The target was elongation factor Tu from Patiriisocius marinus.

Target sequence: METTNFKGSIQFFPRKTDGRQIEIHTESRLKLAFSEPVETTYNVVVNFIDVALALPGEHVVSQITFEGNQTLPNDLYAGMSFEVFELTKHIGKGTIIEIKAE

Starting minibinder: MSRIERVKKILSSEEFSAIGVVRIGFIIKGAPDTEFNRKLKEVVKNAEEYLEEYDDDESIESIRKSILELVESQ

The two are predicted to dock like this:
Amino acid sequence: METTNFKGSIQFFPRKTDGRQIEIHTESRLKLAFSEPVETTYNVVVNFIDVALALPGEHVVSQITFEGNQTLPNDLYAGMSFEVFELTKHIGKGTIIEIKAE
Amino acid sequence: MSRIERVKKILSSEEFSAIGVVRIGFIIKGAPDTEFNRKLKEVVKNAEEYLEEYDDDESIESIRKSILELVESQ
Repeated sequence: METTNFKGSIQFFPRKTDGRQIEIHTESRLKLAFSEPVETTYNVVVNFIDVALALPGEHVVSQITFEGNQTLPNDLYAGMSFEVFELTKHIGKGTIIEIKAE
Repeated sequence: MSRIERVKKILSSEEFSAIGVVRIGFIIKGAPDTEFNRKLKEVVKNAEEYLEEYDDDESIESIRKSILELVESQ
């Protein structure tokens, strides 16, 4: 089944060596990778619940929406892990909390 | 394509990055329990942890070479 959005938790990594603190703002465009399909990353928009931004090391809950014009994933499920990227930088990891059936 | 060939393809990519390292980790997760595969998993795990702090181009290239050297040594 194709999934257009889901609620997930994201744990952002705690620090960067270059001395910059990089916050991620709500409505940011990010990339996700799931363990399957291995060959595909997905462009998403994150909408954080109750906060406007996340600092390194913070944990947020987010509605996550797949951008259009890409093959949507199927077979996603609650508890499934994913990796989070900003462009090509690995900035965090997450877990699917809920996928609504409508 | 074999598991190792898929890994080499990612390492040869013009746009190798932390995404590639994560994808290599996914590919080798299901690999049989051999001495080589255990070492490869350890190197990749350490690379992923390192890139959480040091993700500049120099670090990416160093990691690419390290994994490639291991894969080509079998």

All structures and binding outcomes here were predicted by computation, and none came from an assay.

The first variant, E52T/E53R/D55S, changed the end of binder helix 3 and the following loop. E52 had rested on target F13, E53 had hydrogen-bonded through its backbone to target T17, and D55 had formed salt bridges with target K16 and K89. Interaction was predicted to be disfavoured relative to the start. No reliable pose emerged. Removing acids near two lysines may have hurt, but no single substitution could be blamed.

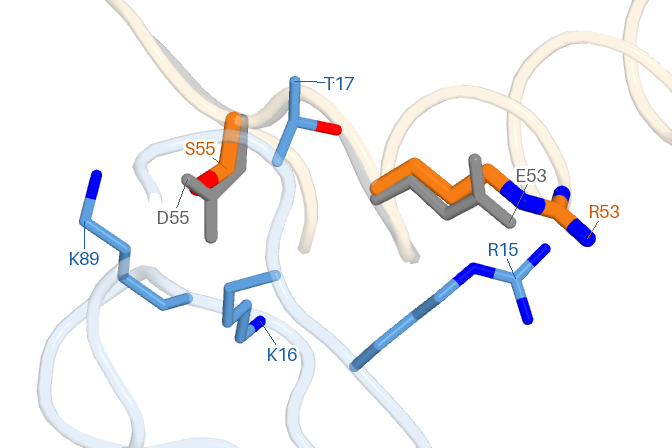
E53R and D55S overlaid on the earlier pose near target K16, T17 and K89, with old side chains gray, new ones orange and target residues blue. Dashes in these pictures mark polar contacts in a single prediction; a bond that most other predictions lack is treated as absent in the text.

F26W enlarged a helix 2 ring that had lain against target A33, F34, S35 and V38. The modelled interaction suffered. The binder could not be placed with confidence, and the indole may have been too bulky for that patch.

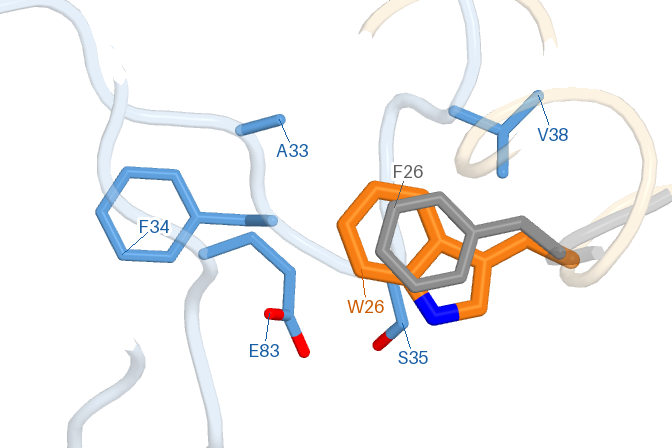
F26W beside target A33, F34, S35, V38 and E83.

A18M lengthened a helix 2 residue that had only grazed target F85, T88 and H90. Its predicted affinity trailed that of the incumbent, still the starting design, by a wide margin. The pose was uncertain, but methionine plausibly needed more room than was available.

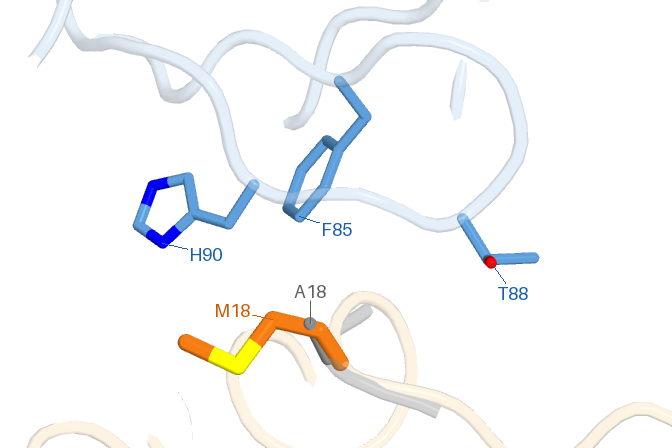
A18M beside target F85, T88 and H90.

F26D put a carboxylate in place of the ring covering target A33, F34, S35 and V38. Binding was strongly disfavoured in the prediction, with no dependable pose. A short acid probably gave up packing while bringing negative charge near target E83.

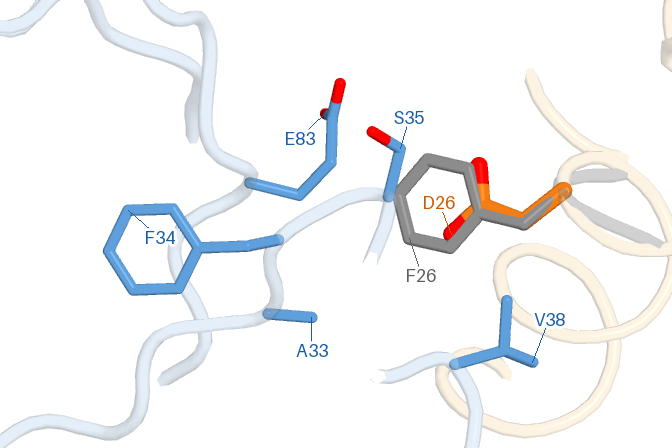
F26D overlaid on the earlier pose near target A33, F34, S35, V38 and E83.

E53H replaced the helix 3 residue whose backbone had bonded to target T17. The computed interaction suffered badly, and the docking became uncertain. Backbone bonds alone did not explain this, though an acid may have suited the nearby target R15 and K16.

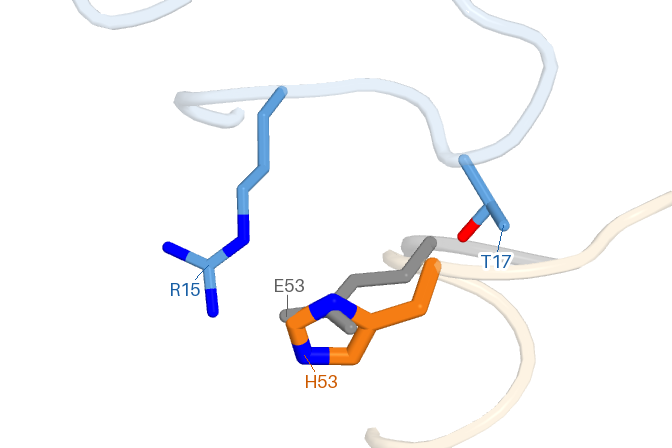
E53H overlaid on the earlier pose near target R15 and T17.

I19Q introduced an amide where helix 2 had pressed against target F85 and T88. Expected affinity fell far below the incumbent's. No trustworthy pose remained, and glutamine was presumably a poor replacement for branched hydrocarbon against an aromatic ring.

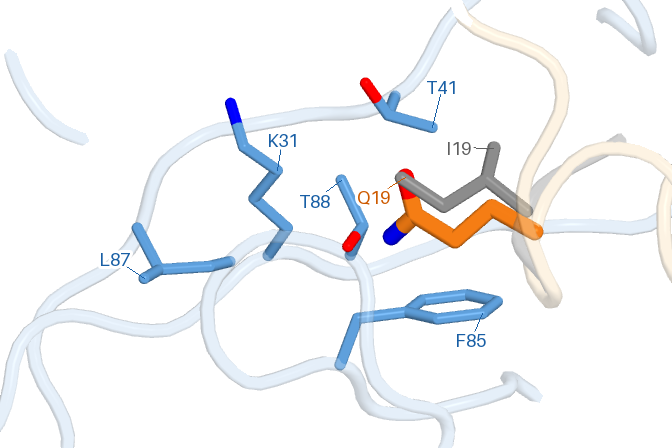
I19Q overlaid on the earlier pose near target T41, F85, L87 and T88.

E52R reversed the charge of the helix 3 residue resting on target F13. Under this variant, modelled interaction was favoured, and it became the incumbent. R52 kept that contact, reached target H90 and made a backbone hydrogen bond with target K89, while binder E53 settled against target K16. The longer side chain likely helped seat this end of the helix.

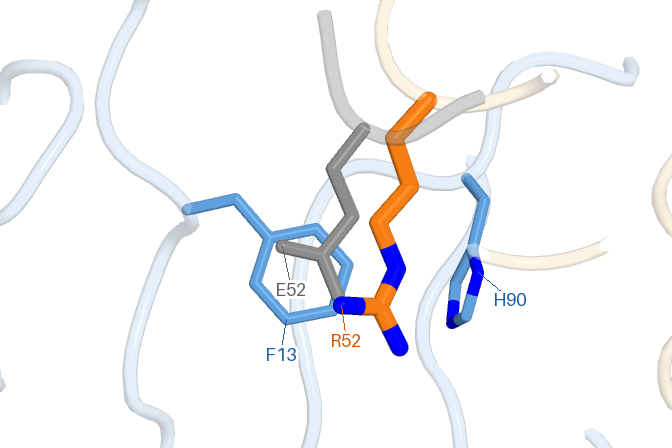
E52R beside target F13 and H90.

R23N/F26G/I27V shortened three helix 2 side chains. R23 had bonded to the backbone of target V38 and E39, F26 had covered target A33 through S35, V38 and E83, and I27 had touched V38. The predicted interaction suffered heavily. N23 touched target E39 without the hydrogen bonds, G26 scarcely reached V38, and V27 met both. Binder R52 also lost its contacts with target K89 and H90. Lost bulk was a likely cause, though the substitutions were not separated.

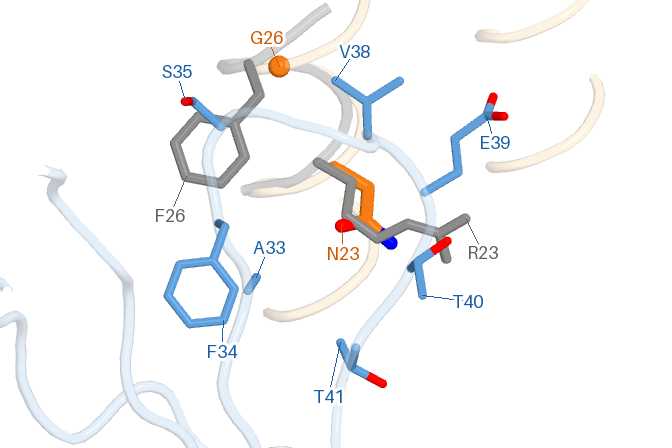
F26G and R23N beside target A33 through S35 and V38 through T41.

R52Y replaced the arginine contacting target F13, H90 and K89. Computed affinity lagged far behind the incumbent's. Tyrosine still lay against F13 and H90, but the backbone hydrogen bond went to target K16 instead of K89, and binder E53 no longer packed against K16. Arginine's charge or flexibility may have mattered more than simply touching those rings.

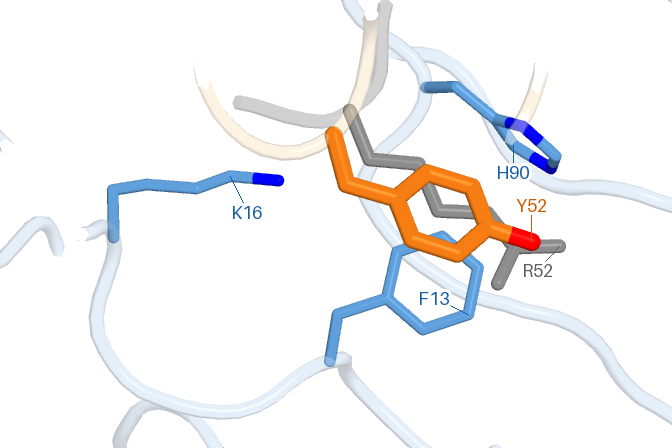
R52Y beside target F13, K16 and H90.

A18S/R23F/E48M spanned helices 2 and 3. A18 had skimmed target F85, T88 and H90, R23 had bonded to the backbone of target V38 and E39, and E48 had touched target H90 close to the like-charged E83. Interaction was predicted to be favoured, and all three were carried forward. S18 stayed peripheral, F23 spread across target E39, T40 and T41, and M48 made no lasting contact. Binder I10 and I19 gained packing with target E39 and T41 respectively, although R52 let go of target K89 and H90. Broader packing and less repulsion could both have contributed.

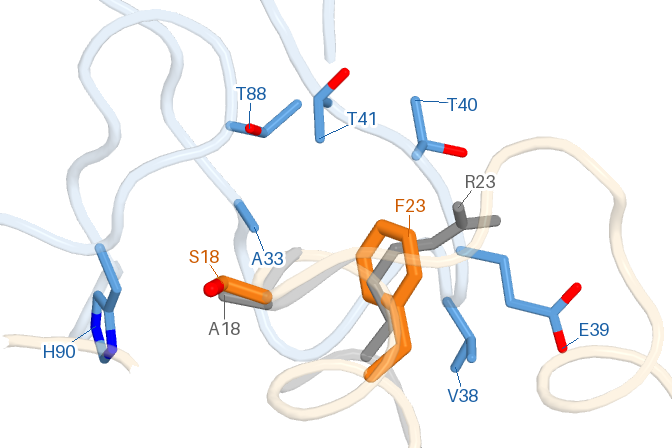
R23F and A18S beside target V38 through T41, T88 and H90.

I10Y/F23H/D55M altered a helix 1 contact with target E39, the ring over target E39 through T41, and a loop contact with target K89. The modelled interaction suffered greatly. Yet Y10 and H23 both bonded to the E39 backbone, binder K9 gained a salt bridge to E39, and M55 touched target T88 and K89. Binder E53 lost its bond to the target K16 backbone, but overall the contacts did not explain so large a drop.

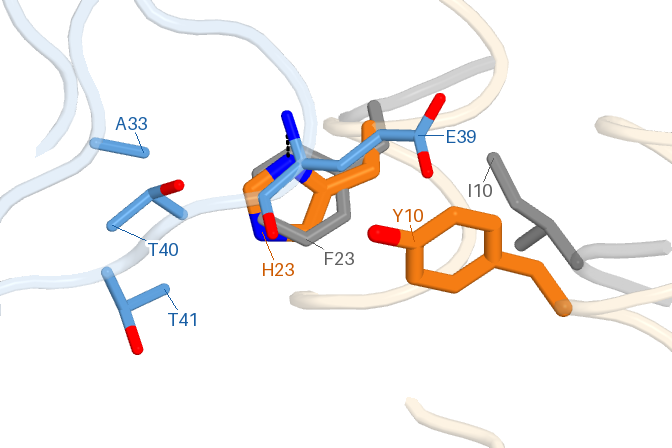
F23H and I10Y beside target A33, E39, T40 and T41.

R6N/I10N/F26V changed two helix 1 residues that had met target E39, R6 by a salt bridge and I10 by packing, plus the ring on target A33 through S35 and E83. Predicted affinity fell well short of the incumbent's, a large loss that left no credible pose. The shorter or more polar side chains may have loosened both patches at once.

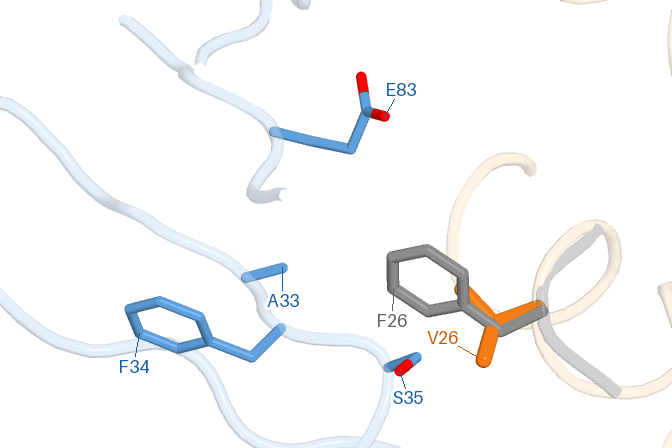
F26V overlaid on the earlier pose near target A33, F34, S35 and E83.

F23M/F26K/E53D replaced the rings over target E39 through T41 and A33 through S35, along with the glutamate bonded to target K16 and T17. Interaction was essentially unaffected in the prediction. M23 retained target E39 and T40, K26 bonded to the backbone of target A33 and F34 while touching V38, and D53 kept the K16 backbone bond. Binder I10, I19 and D55 each lost some packing. Lysine's new bonds may have offset those losses, but the incumbent stayed.

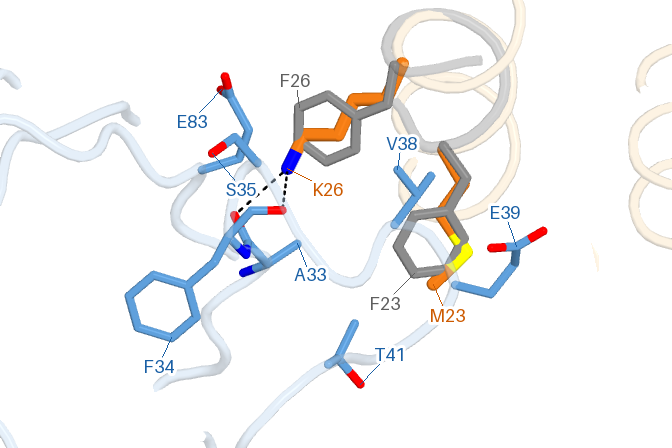
F26K and F23M beside target A33, F34, V38, E39 and T41.

I28L changed a helix 2 residue with no persistent target contact. The computed interaction was about the same, and isoleucine was kept. Leucine did not engage the target either, which probably explained the indifference.

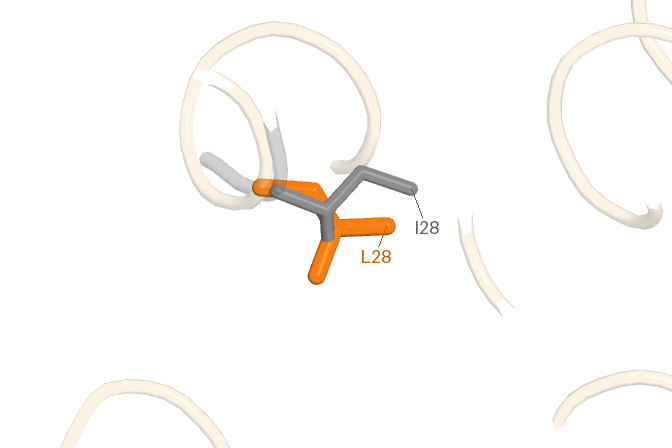
I28L, with no target residue close enough to draw.

F26Y added a hydroxyl to the ring on target A33 through S35 and E83. Expected affinity roughly equalled that of the incumbent, which was retained. Y26 kept most of the packing and bonded to the target A33 backbone, and binder M48 touched target H90, but E53 lost its bond to the target K16 backbone. Gains and losses may have cancelled.

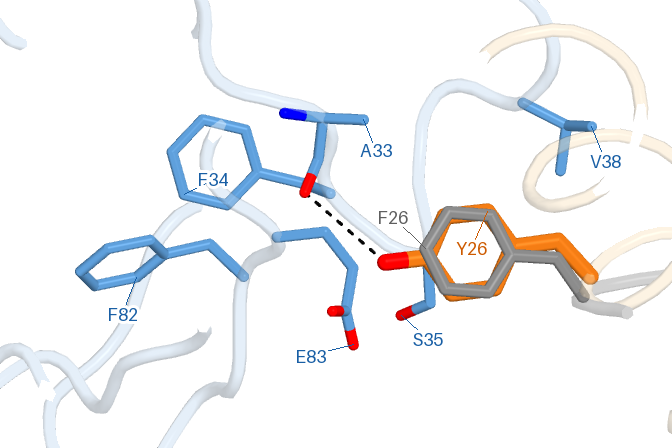
F26Y beside target A33, F34, S35, V38 and E83.

F23N put a small amide in place of the ring spanning target E39, T40 and T41. Modelled binding was strongly disfavoured. N23 reached only E39, suggesting that coverage of the neighbouring threonines mattered.

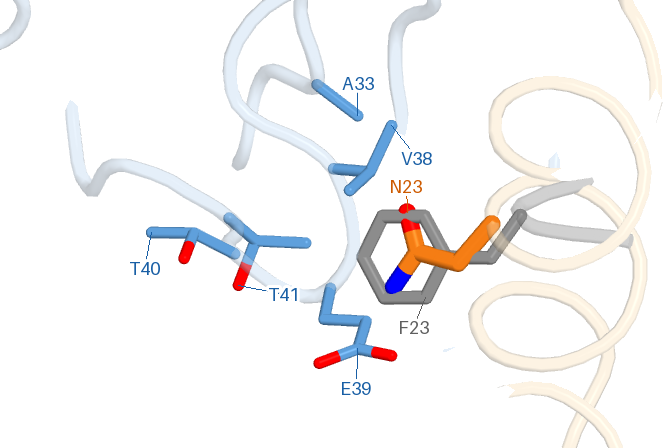
F23N beside target V38, E39, T40 and T41.

G20E gave a side chain to a helix 2 position with no stable target contact. The predicted interaction benefited, making this variant the incumbent. E20 did not engage the target either, and binder D55 lost its packing with target K89, so the contacts offered no explanation. Replacing a flexible glycine might have steadied the helix.

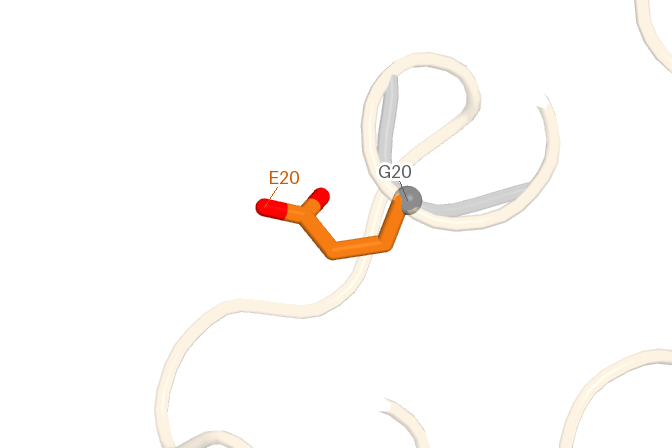
G20E, with no target residue near enough to show.

F23R restored the original arginine in place of the ring on target E39 through T41. Computed affinity trailed the incumbent's by a long way. R23 bonded to the target V38 backbone but packed only against E39, while binder I10 and I19 lost target E39 and T41 respectively. This isolated reversion suggested that nonpolar coverage was worth more here than the hydrogen bond.

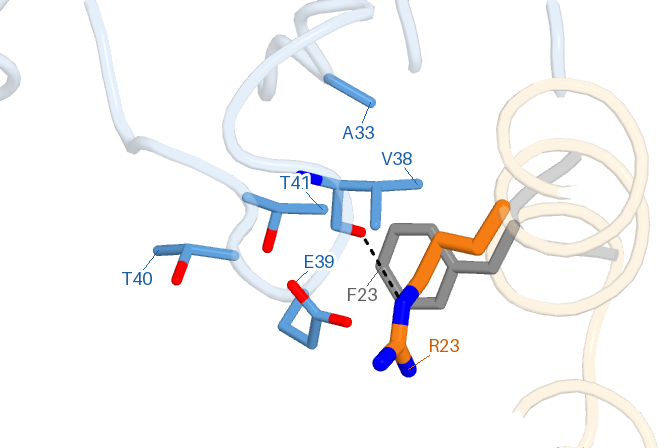
F23R beside target V38, E39, T40 and T41.

R6M removed a helix 1 charge that by then only brushed target V38 and E39. Predicted interaction was practically unaffected, and arginine stayed. M6 made only slight contact with E39, and binder F26 lost its packing with target V38. With the earlier salt bridge already gone, there was apparently little to lose.

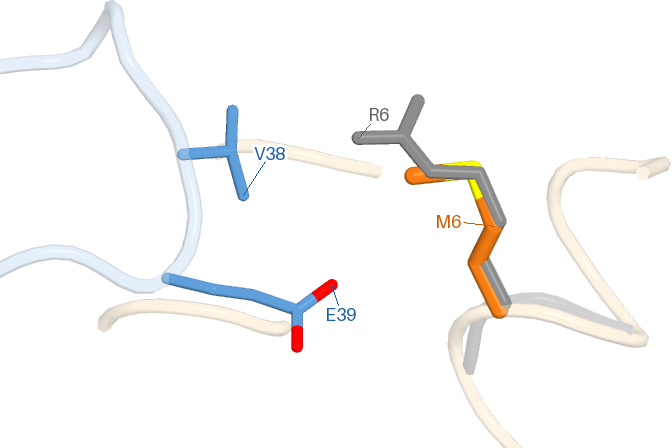
R6M beside target V38 and E39.

The best design overall carried A18S/G20E/R23F/E48M/E52R. It had a confidently modelled interface and was predicted to bind far better than the start.

Final sequence: MSRIERVKKILSSEEFSSIEVVFIGFIIKGAPDTEFNRKLKEVVKNAMEYLREYDDDESIESIRKSILELVESQ

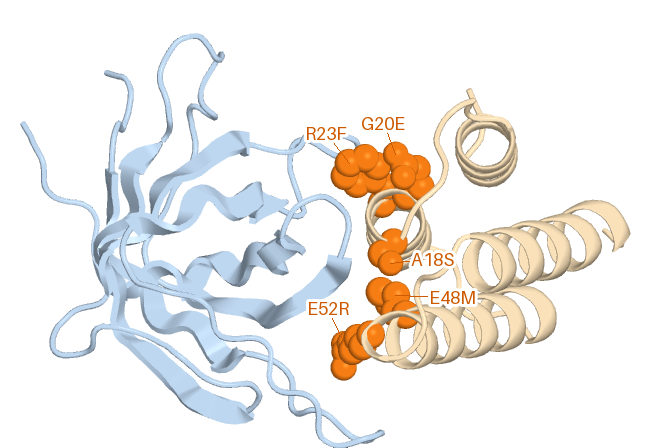
The final complex, with the target pale blue, the binder pale orange and side chains that differ from the start as orange spheres.

The predictions favoured a mostly nonpolar face on binder helix 2. I19 lay on target T41, F85 and T88, V22 on target E83, F85 and H90, F23 on target E39 through T41, and I27 on target V38. Binder position 26 needed enough reach to meet target A33 and F34. Phenylalanine and tyrosine both served, and lysine was tolerated alongside M23 and D53. On helix 3, the preference was for arginine at 52 against target F13 and an acid at 53 beside target K16 and T17. Binder position 18 did best small, and glutamate beat glycine at 20 without touching the target.

The same predictions argued against methionine at binder position 18, glutamine at 19, asparagine or arginine at 23, aspartate or tryptophan at 26, tyrosine at 52 and histidine at 53. They generally favoured keeping well-fitted nonpolar packing over trading it for extra hydrogen bonds.